The target is a (2Fe-2S)-binding protein from a Clostridia bacterium.

Target sequence: MLGKAVPNETVANLVKMNKSPINECKDYTICLNSKCKVAYFSEEDMLLTKDIKVPIWYKDDATEKYACYCNRVTIDEVKNATIENNVKNLKELMNYTNVMKNGQCKKNHPFGKCCSTELNKLIEKYKN

Starting nanobody, numbered sequentially along the chain: QVQLVESGGGSVQAGGSLRLSCAASGRTDSDWIFAWFRQAPGKERENVAVIVEVVGFTYYAESVKGRFTISRDNAKNTVYLQMNSLKPEDTAVYYCAAVKLRGMRINIESEYDYWGQGTQVTVSS

Co-folded model of the target and the binder:
Amino acid sequence: MLGKAVPNETVANLVKMNKSPINECKDYTICLNSKCKVAYFSEEDMLLTKDIKVPIWYKDDATEKYACYCNRVTIDEVKNATIENNVKNLKELMNYTNVMKNGQCKKNHPFGKCCSTELNKLIEKYKN
Amino acid sequence: QVQLVESGGGSVQAGGSLRLSCAASGRTDSDWIFAWFRQAPGKERENVAVIVEVVGFTYYAESVKGRFTISRDNAKNTVYLQMNSLKPEDTAVYYCAAVKLRGMRINIESEYDYWGQGTQVTVSS
């Protein structure tokens, strides 16, 4: 099973306040397995999805599936906007949704990087 | 309830190899964390290795990296510690430990709920 490296800043911001095991010297990985309850792990630490402030969109236990975490735009909203408006790229999507507007993706997105990568994947999946 | 029984300990010359086994009884699946700890005479028990199968992750103490390998055979419900290039300082009682997956520090003795009785490993010069 593989994961992706994520910035410590991301993990520190997304871990619930009553759990603070974050050490700035640790390298954290997000678990990509949709069926397991592990969210982030480091060499010595393990954090579960219930320890995280936001749902992780690809996990089976996600209560919401956001495509843009800063503005809480759901995957379904992006899908519907893309289909209904014949959206071909991210710039067009921004005319119909609040994606990418004034975002702090490094702090708010579970991967700690710009949501444009996931948004482009969604546009490609649903465009005509 | 989980019960753990270690085996495979013994005496070996420095530079040799041993493979420890930890047979688990009871219901364990990929949501269980298994670890090896060891205690040398006059020293505190220390973590040696951890396996977290659900994420495909293993952890090793710095003193054993590159020499020891932890693995799990789910069909036999058994965890292994392959120990190569053994040194006299590896002499200790080795313990298998287990816990159900939760948010935790994985190399801390107090995090583990189930323990075996230990198996002696002696490495002579």
């Amino acid at each position: 099973m593989l994961g992706k490296a994520v910035p410590n800043e991301t993990v520190a911001n997304l871990v619930k306040m009553n759990k603070s095991p974050i050490n700035e010297c640790k390298d954290y990985t997000i678990c990509l397995n949709s069926k397991c309850k592990v969210a982030y792990f480091s060499e010595e630490d393990m954090l579960l999805t219930k320890d995280i402030k936001v749902p992780i969109w690809y996990k089976d236990d996600a209560t919401e599936k956001y495509a843009c975490y800063c503005n809480r735009v759901t995957i379904d909203e992006v899908k519907n906007a893309t289909i209904e408006n014949n959206v071909k790229n991210l710039k067009e999507l921004m005319n119909y949704t609040n994606v990418m507007k004034n975002g702090q993706c490094k702090k708010n997105h579970p991967f700690g990087k710009c949501c444009s990568t996931e948004l482009n994947k969604l546009i490609e999946k649903y465009k005509n | 309830q989980v019960q753990l029984v270690e085996s495979g300990g013994g005496s070996v010359q420095a530079g040799g190899s041993l493979r420890l086994s930890c047979a688990a009884s009871g219901r364990t699946d990929s949501d269980w964390i298994f670890a090896w700890f060891r205690q040398a005479p006059g020293k505190e028990r220390e973590n040696v290795a951890v396996i977290v199968e659900v994420v495909g992750f293993t952890y090793y103490a710095e003193s054993v990296k590159g020499r020891f390998t932890i693995s799990r055979d789910n069909a036999k419900n058994t965890v292994y510690l392959q120990m190569n290039s053994l040194k006299p300082e590896d002499t200790a009682v080795y313990y298998c430990a287990a816990v159900k997956l939760r948010g935790m520090r994985i190399n801390i003795e107090s995090e583990y709920d189930y323990w075996g009785q230990g198996t002696q490993v002696t490495v002579s010069s």

However plausible they look, all structures and binding effects here are computed rather than measured.

## Round 1: positions 56 and 103

What happens when G56R+G103R replaces two of the binder's glycines with arginines?

Result: Computed binding goes up. In CDR3, G103 only grazed the target, whereas R103 lies against target K19, L47 and D51 and hydrogen-bonds to the backbone of target S20. In CDR2, position 56 just brushes target M1 before and after. The new contacts suggest R103 as the main contributor, though neither substitution is tested alone. This design becomes the parent, the best so far and the base for further substitutions.

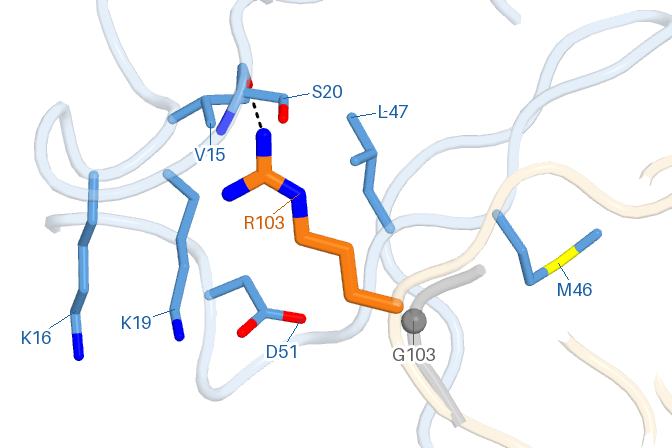
G103R is shown with the old residue in gray, the new side chain in orange and target residues, including K19, S20, L47 and D51, in blue. In every panel, a dashed line is a polar contact in that particular model; the text counts only contacts that most of the models share.

## Round 2: positions 56 and 102

How does the binder respond to R56G+R102G?

Result: Predicted binding is sharply reduced, and the variant cannot be placed reliably on the target. R56 had only skimmed target M1, and R102 target M46 and L48, so lost contacts explain little. Because the starting design already had G56, one suspicion is that G102 makes CDR3 too flexible. The parent stays.

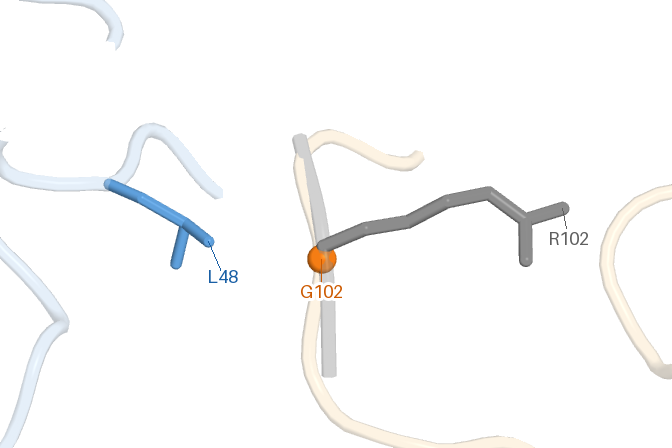
R102G is shown near target L48.

## Round 3: positions 57, 100 and 102

What does F57A+K100D+R102K do across CDR2 and CDR3?

Result: The modelled interaction gets stronger. F57 rested against target M1, F41 and E43, while A57 keeps only a light touch on F41. Nearby, binder Y59 gains contact with target S42 and a hydrogen bond to its backbone, perhaps because removing the ring leaves room. Position 100 has no lasting target contact either way, and K102 remains as marginal as R102. The credit cannot be divided, and all three substitutions enter the new parent.

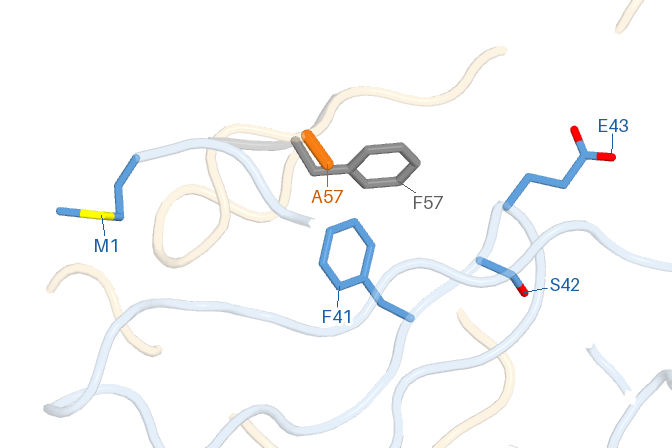
F57A is shown with target M1, F41, S42 and E43.

## Round 4: position 59

Can an aspartate stand in for tyrosine through Y59D in CDR2?

Result: Computed binding goes down steeply. Y59 lay against target S42 and E43 and hydrogen-bonded to the S42 backbone. D59 loses both interactions with S42 and puts a negative charge close to E43. Repulsion probably compounds the loss of the ring, and the parent keeps Y59.

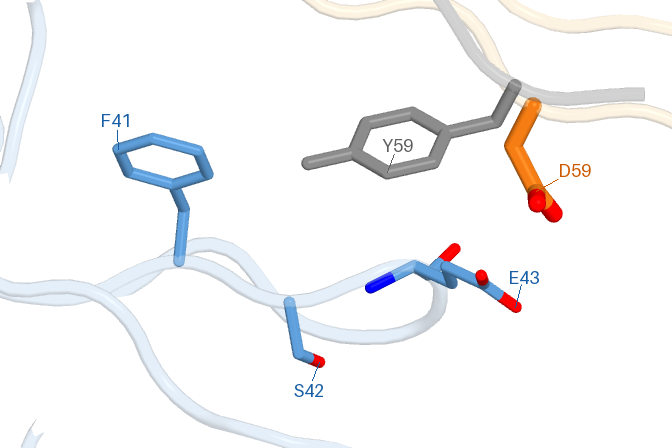
Y59D is shown with target F41, S42 and E43.

## Round 5: positions 59, 102 and 104

How does the parent fare with Y59N+K102F+M104Y?

Result: The modelled interaction gets much weaker, and no dependable bound arrangement emerges. N59 lacks the ring that met target S42 and E43. The other two substitutions add bulky rings to CDR3, where M104 formed a backbone hydrogen bond with target M46. Either the missing ring or a disturbed loop could be responsible. None of the three is kept.

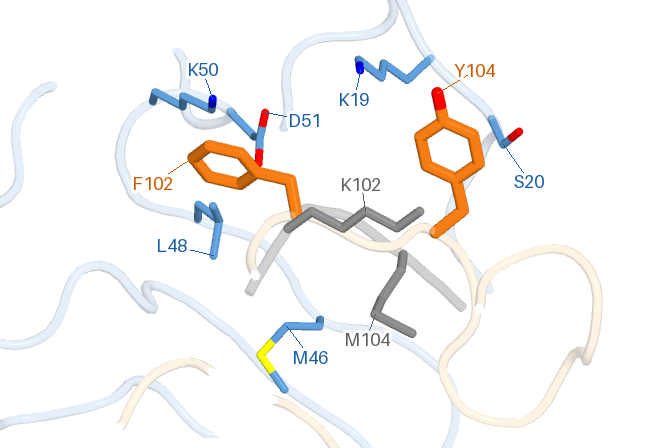
M104Y and K102F, laid onto the parent's pose, are shown with target residues including K19, M46, L48 and D51.

## Round 6: positions 52, 56 and 105

What follows from V52L+R56G+R105G?

Result: Predicted binding is greatly reduced, with no trustworthy placement of the binder. In the parent, V52 sits against target M46, R56 leans on target M1, and R105 lightly meets target E44 and D45. Leucine might crowd M46, while the glycines remove two positive charges and may loosen both loops. These effects cannot be separated, and the parent is retained.

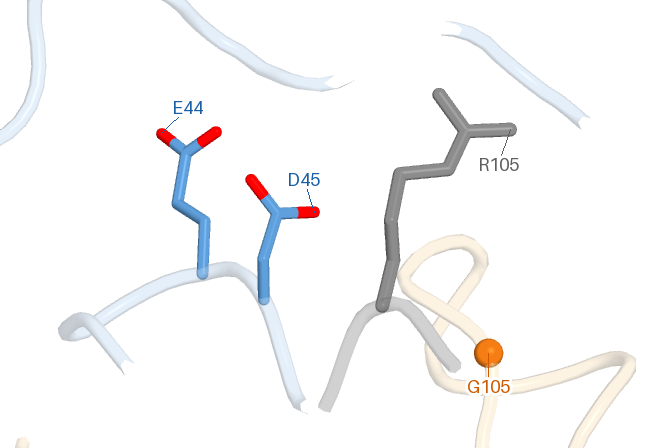
R105G, laid onto the parent's pose, is shown with target E44 and D45.

## Round 7: position 55

What difference does one extra carbon make in V55I, in CDR2?

Result: Computed binding goes down. I55 meets the same hydrophobic target residues as valine: C31, V38 and F41. Elsewhere, binder I33 and M104 settle against target M46, but binder V52 loses that contact and R103 loses its hydrogen bond to target S20. The larger side chain seems to shift the whole fit, so V55 stays.

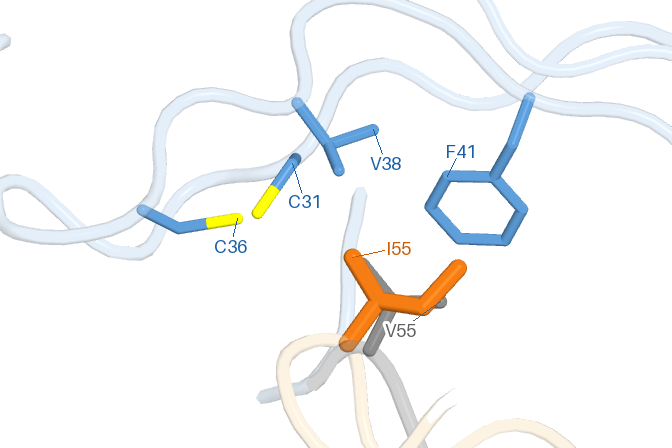
V55I is shown with target C31, C36, V38 and F41.

## Round 8: position 103

How does a purely hydrophobic side chain, R103L, compare in CDR3?

Result: The modelled interaction gets weaker. Leucine still lies against target K19, L47 and D51, but its side chain cannot form the hydrogen bond to the S20 backbone. It also lacks a positive charge beside the acidic D51. Filling the space appears to be only part of arginine's contribution, and R103 is kept.

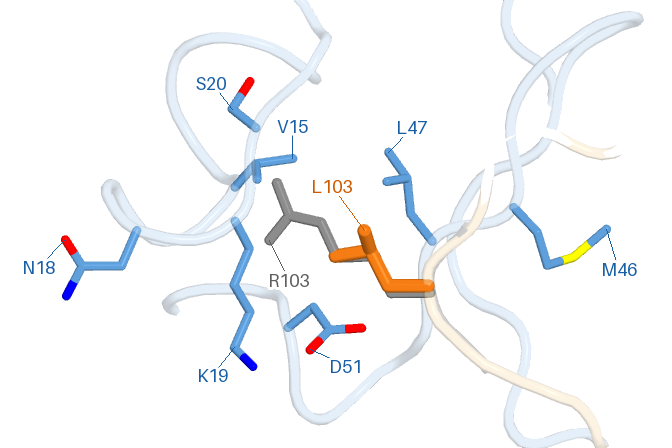
R103L is shown with target residues including K19, S20, L47 and D51.

## Round 9: position 59

What is the effect of removing just the hydroxyl with Y59F?

Result: Predicted binding is essentially unchanged. F59 loses the hydrogen bond to target S42 but keeps contact with S42 and E43 and adds target F41. Binder K65 also gains a salt bridge with target E43, which may compensate. Taken with Y59D, this suggests that the ring matters more than the hydroxyl. With no gain, the parent keeps tyrosine.

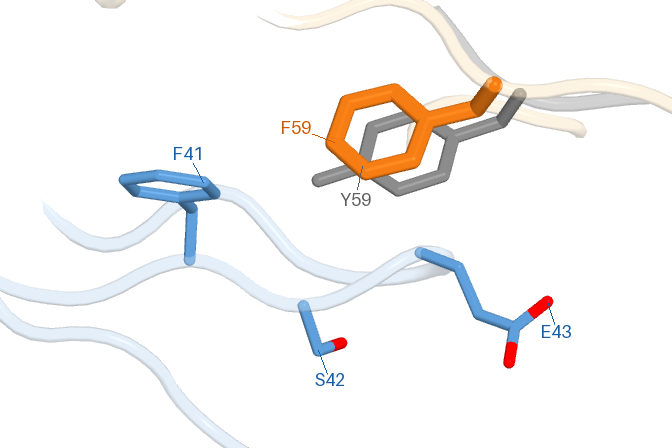
Y59F is shown with target F41, S42 and E43.

## Round 10: position 33

What happens when I33K places a lysine in CDR1?

Result: Computed binding drops heavily, and the complex can no longer be modelled with confidence. I33 made only glancing contact with target M46, too little to explain the loss. A charge may be poorly tolerated beside that hydrophobic residue, or isoleucine may help support the binder's own loops. I33 remains.

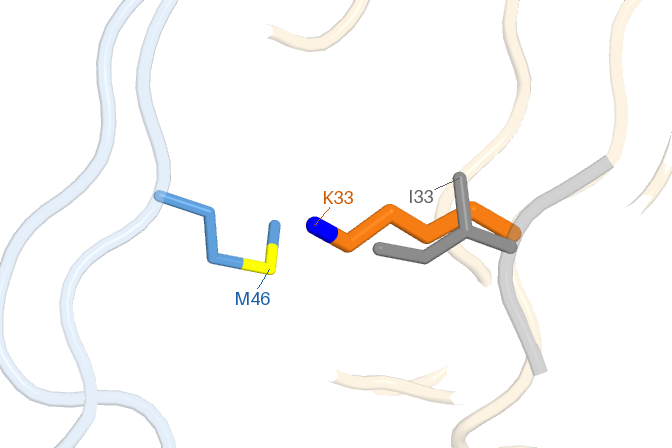
I33K is shown near target M46.

## Round 11: positions 56 and 101

How does the pair R56V+L101Y perform?

Result: Predicted binding is reduced by a wide margin, leaving the binder's position uncertain. L101 in CDR3 nestled among target V38, M46 and L48, a hydrophobic patch where tyrosine may be too large or too polar. The arginine that met target M1 is also gone, so Y101 cannot take the blame alone. The parent carries on.

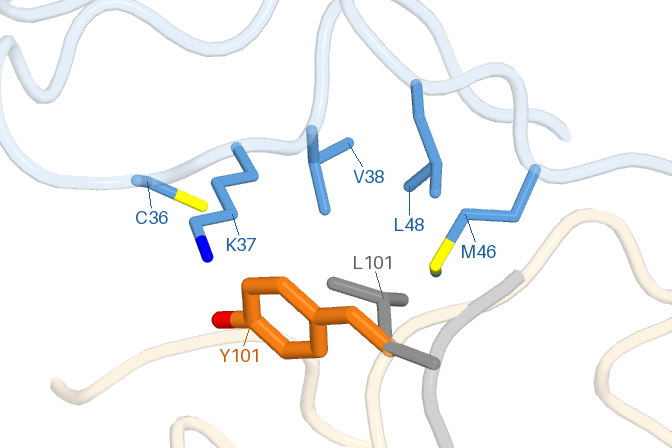
L101Y is shown with target C36, K37, V38, M46 and L48.

## Round 12: position 105

What comes of exchanging one positive residue for another with R105K in CDR3?

Result: Predicted binding is improved. R105 formed a salt bridge with target D45 in the starting design, but in the parent it only brushes E44 and D45. K105 lies against D45, restores the salt bridge and hydrogen-bonds to the backbone of target P21. Binder V55 also gains a backbone hydrogen bond with target L2. Lysine's compact charged tip probably fits this site better, and the variant becomes the parent.

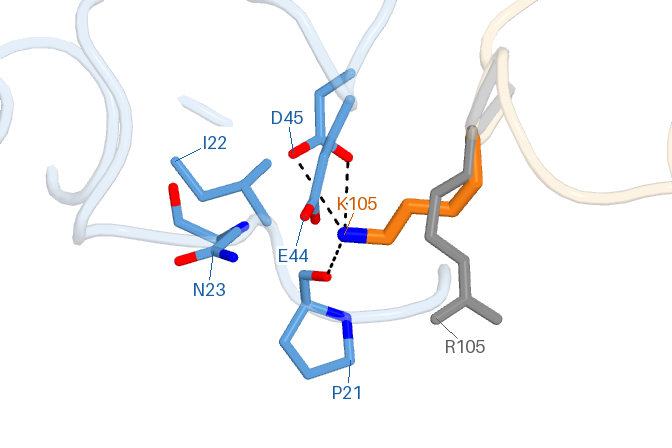
R105K is shown with target P21, I22, N23, E44 and D45.

## Round 13: position 103

How does R103Y, an aromatic ring with a polar tip, compare?

Result: Computed binding goes down. In the current parent, R103 hydrogen-bonds to the backbones of both target K16 and S20. Tyrosine keeps the S20 bond and the contacts with target K19, L47 and D51, and adds target V15. It gives up the K16 bond and the positive charge, however, which the added contact apparently cannot offset. R103 stays.

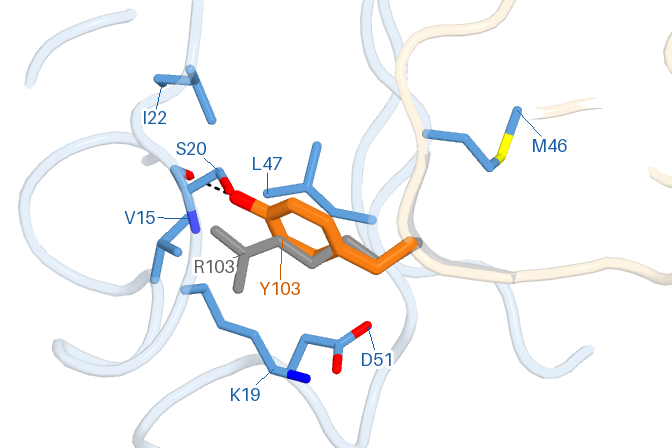
R103Y is shown with target residues including V15, K19, S20, L47 and D51.

## Round 14: positions 54 and 103

What does V54I+R103Q bring?

Result: The modelled interaction gets weaker. In CDR2, I54 touches target C36 just as valine did. Q103 still meets target L47 and D51 but loses K19 and both backbone hydrogen bonds. New contacts from binder D31 and L101 to target K37, including a salt bridge from D31, and from binder A57 to target F41 do not make up the difference. Earlier rounds point to the missing arginine, although V54I may contribute. Neither substitution is kept.

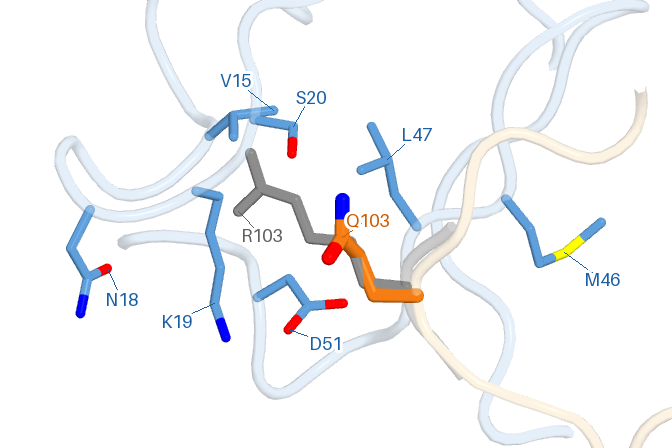
R103Q is shown with target residues including K19, S20, L47 and D51.

## Round 15: positions 56, 101 and 106

Where does R56K+L101V+I106D leave the binder?

Result: Computed binding falls sharply, and no convincing bound arrangement is found. I106 in CDR3 lay against target E43, E44 and M46, with a backbone hydrogen bond to E44, so aspartate there would face two like charges. V101 may also be too short for target V38, M46 and L48, while R56 had only fringe contact with target M1 and L2. No single cause is isolated, and the parent stands.

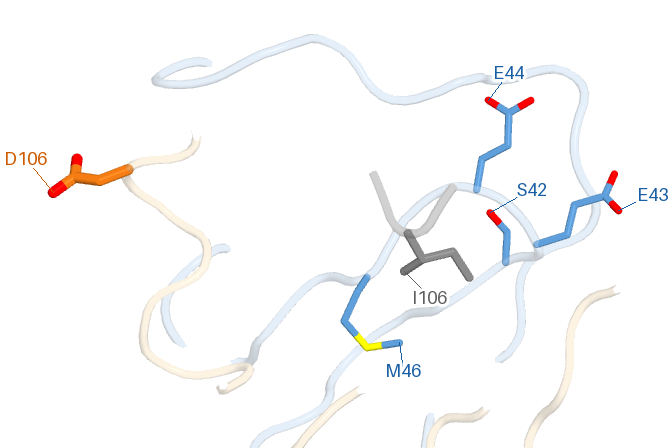
I106D, laid onto the parent's pose, is shown with target S42, E43, E44 and M46.

## What the predictions favor

The best design comes from round 12 and carries G56R+F57A+K100D+R102K+G103R+R105K. Its predicted binding is far stronger than the starting design's, and its interface is modelled with moderate confidence.

Best design: QVQLVESGGGSVQAGGSLRLSCAASGRTDSDWIFAWFRQAPGKERENVAVIVEVVRATYYAESVKGRFTISRDNAKNTVYLQMNSLKPEDTAVYYCAAVDLKRMKINIESEYDYWGQGTQVTVSS

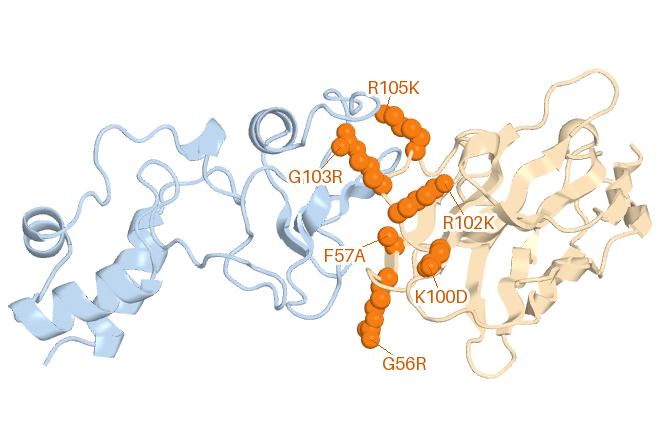
The whole final complex is shown with the target in pale blue, the binder in pale orange and side chains that differ from the start as orange spheres.

The predictions favor modestly sized hydrophobic residues at the center: binder V52 on target M46, V54 on C36, V55 on C31, V38 and F41, and L101 on V38, M46 and L48. Backbone hydrogen bonds from binder V55, M104 and I106 to target L2, M46 and E44 accompany this packing.

Around that center, they favor arginine at binder position 103, reaching the target K16 and S20 backbones, and lysine at 105, pairing with target D45 and the P21 backbone. Position 59 does best with an aromatic ring, tyrosine or phenylalanine, against target S42 and E43.

The substitutions to avoid are aspartate at binder position 59, lysine at 33, isoleucine at 55 and uncharged replacements at 103. Replacing R56 or L101, or putting an acid at 106, also looks risky, though these were tried only in combination with other changes.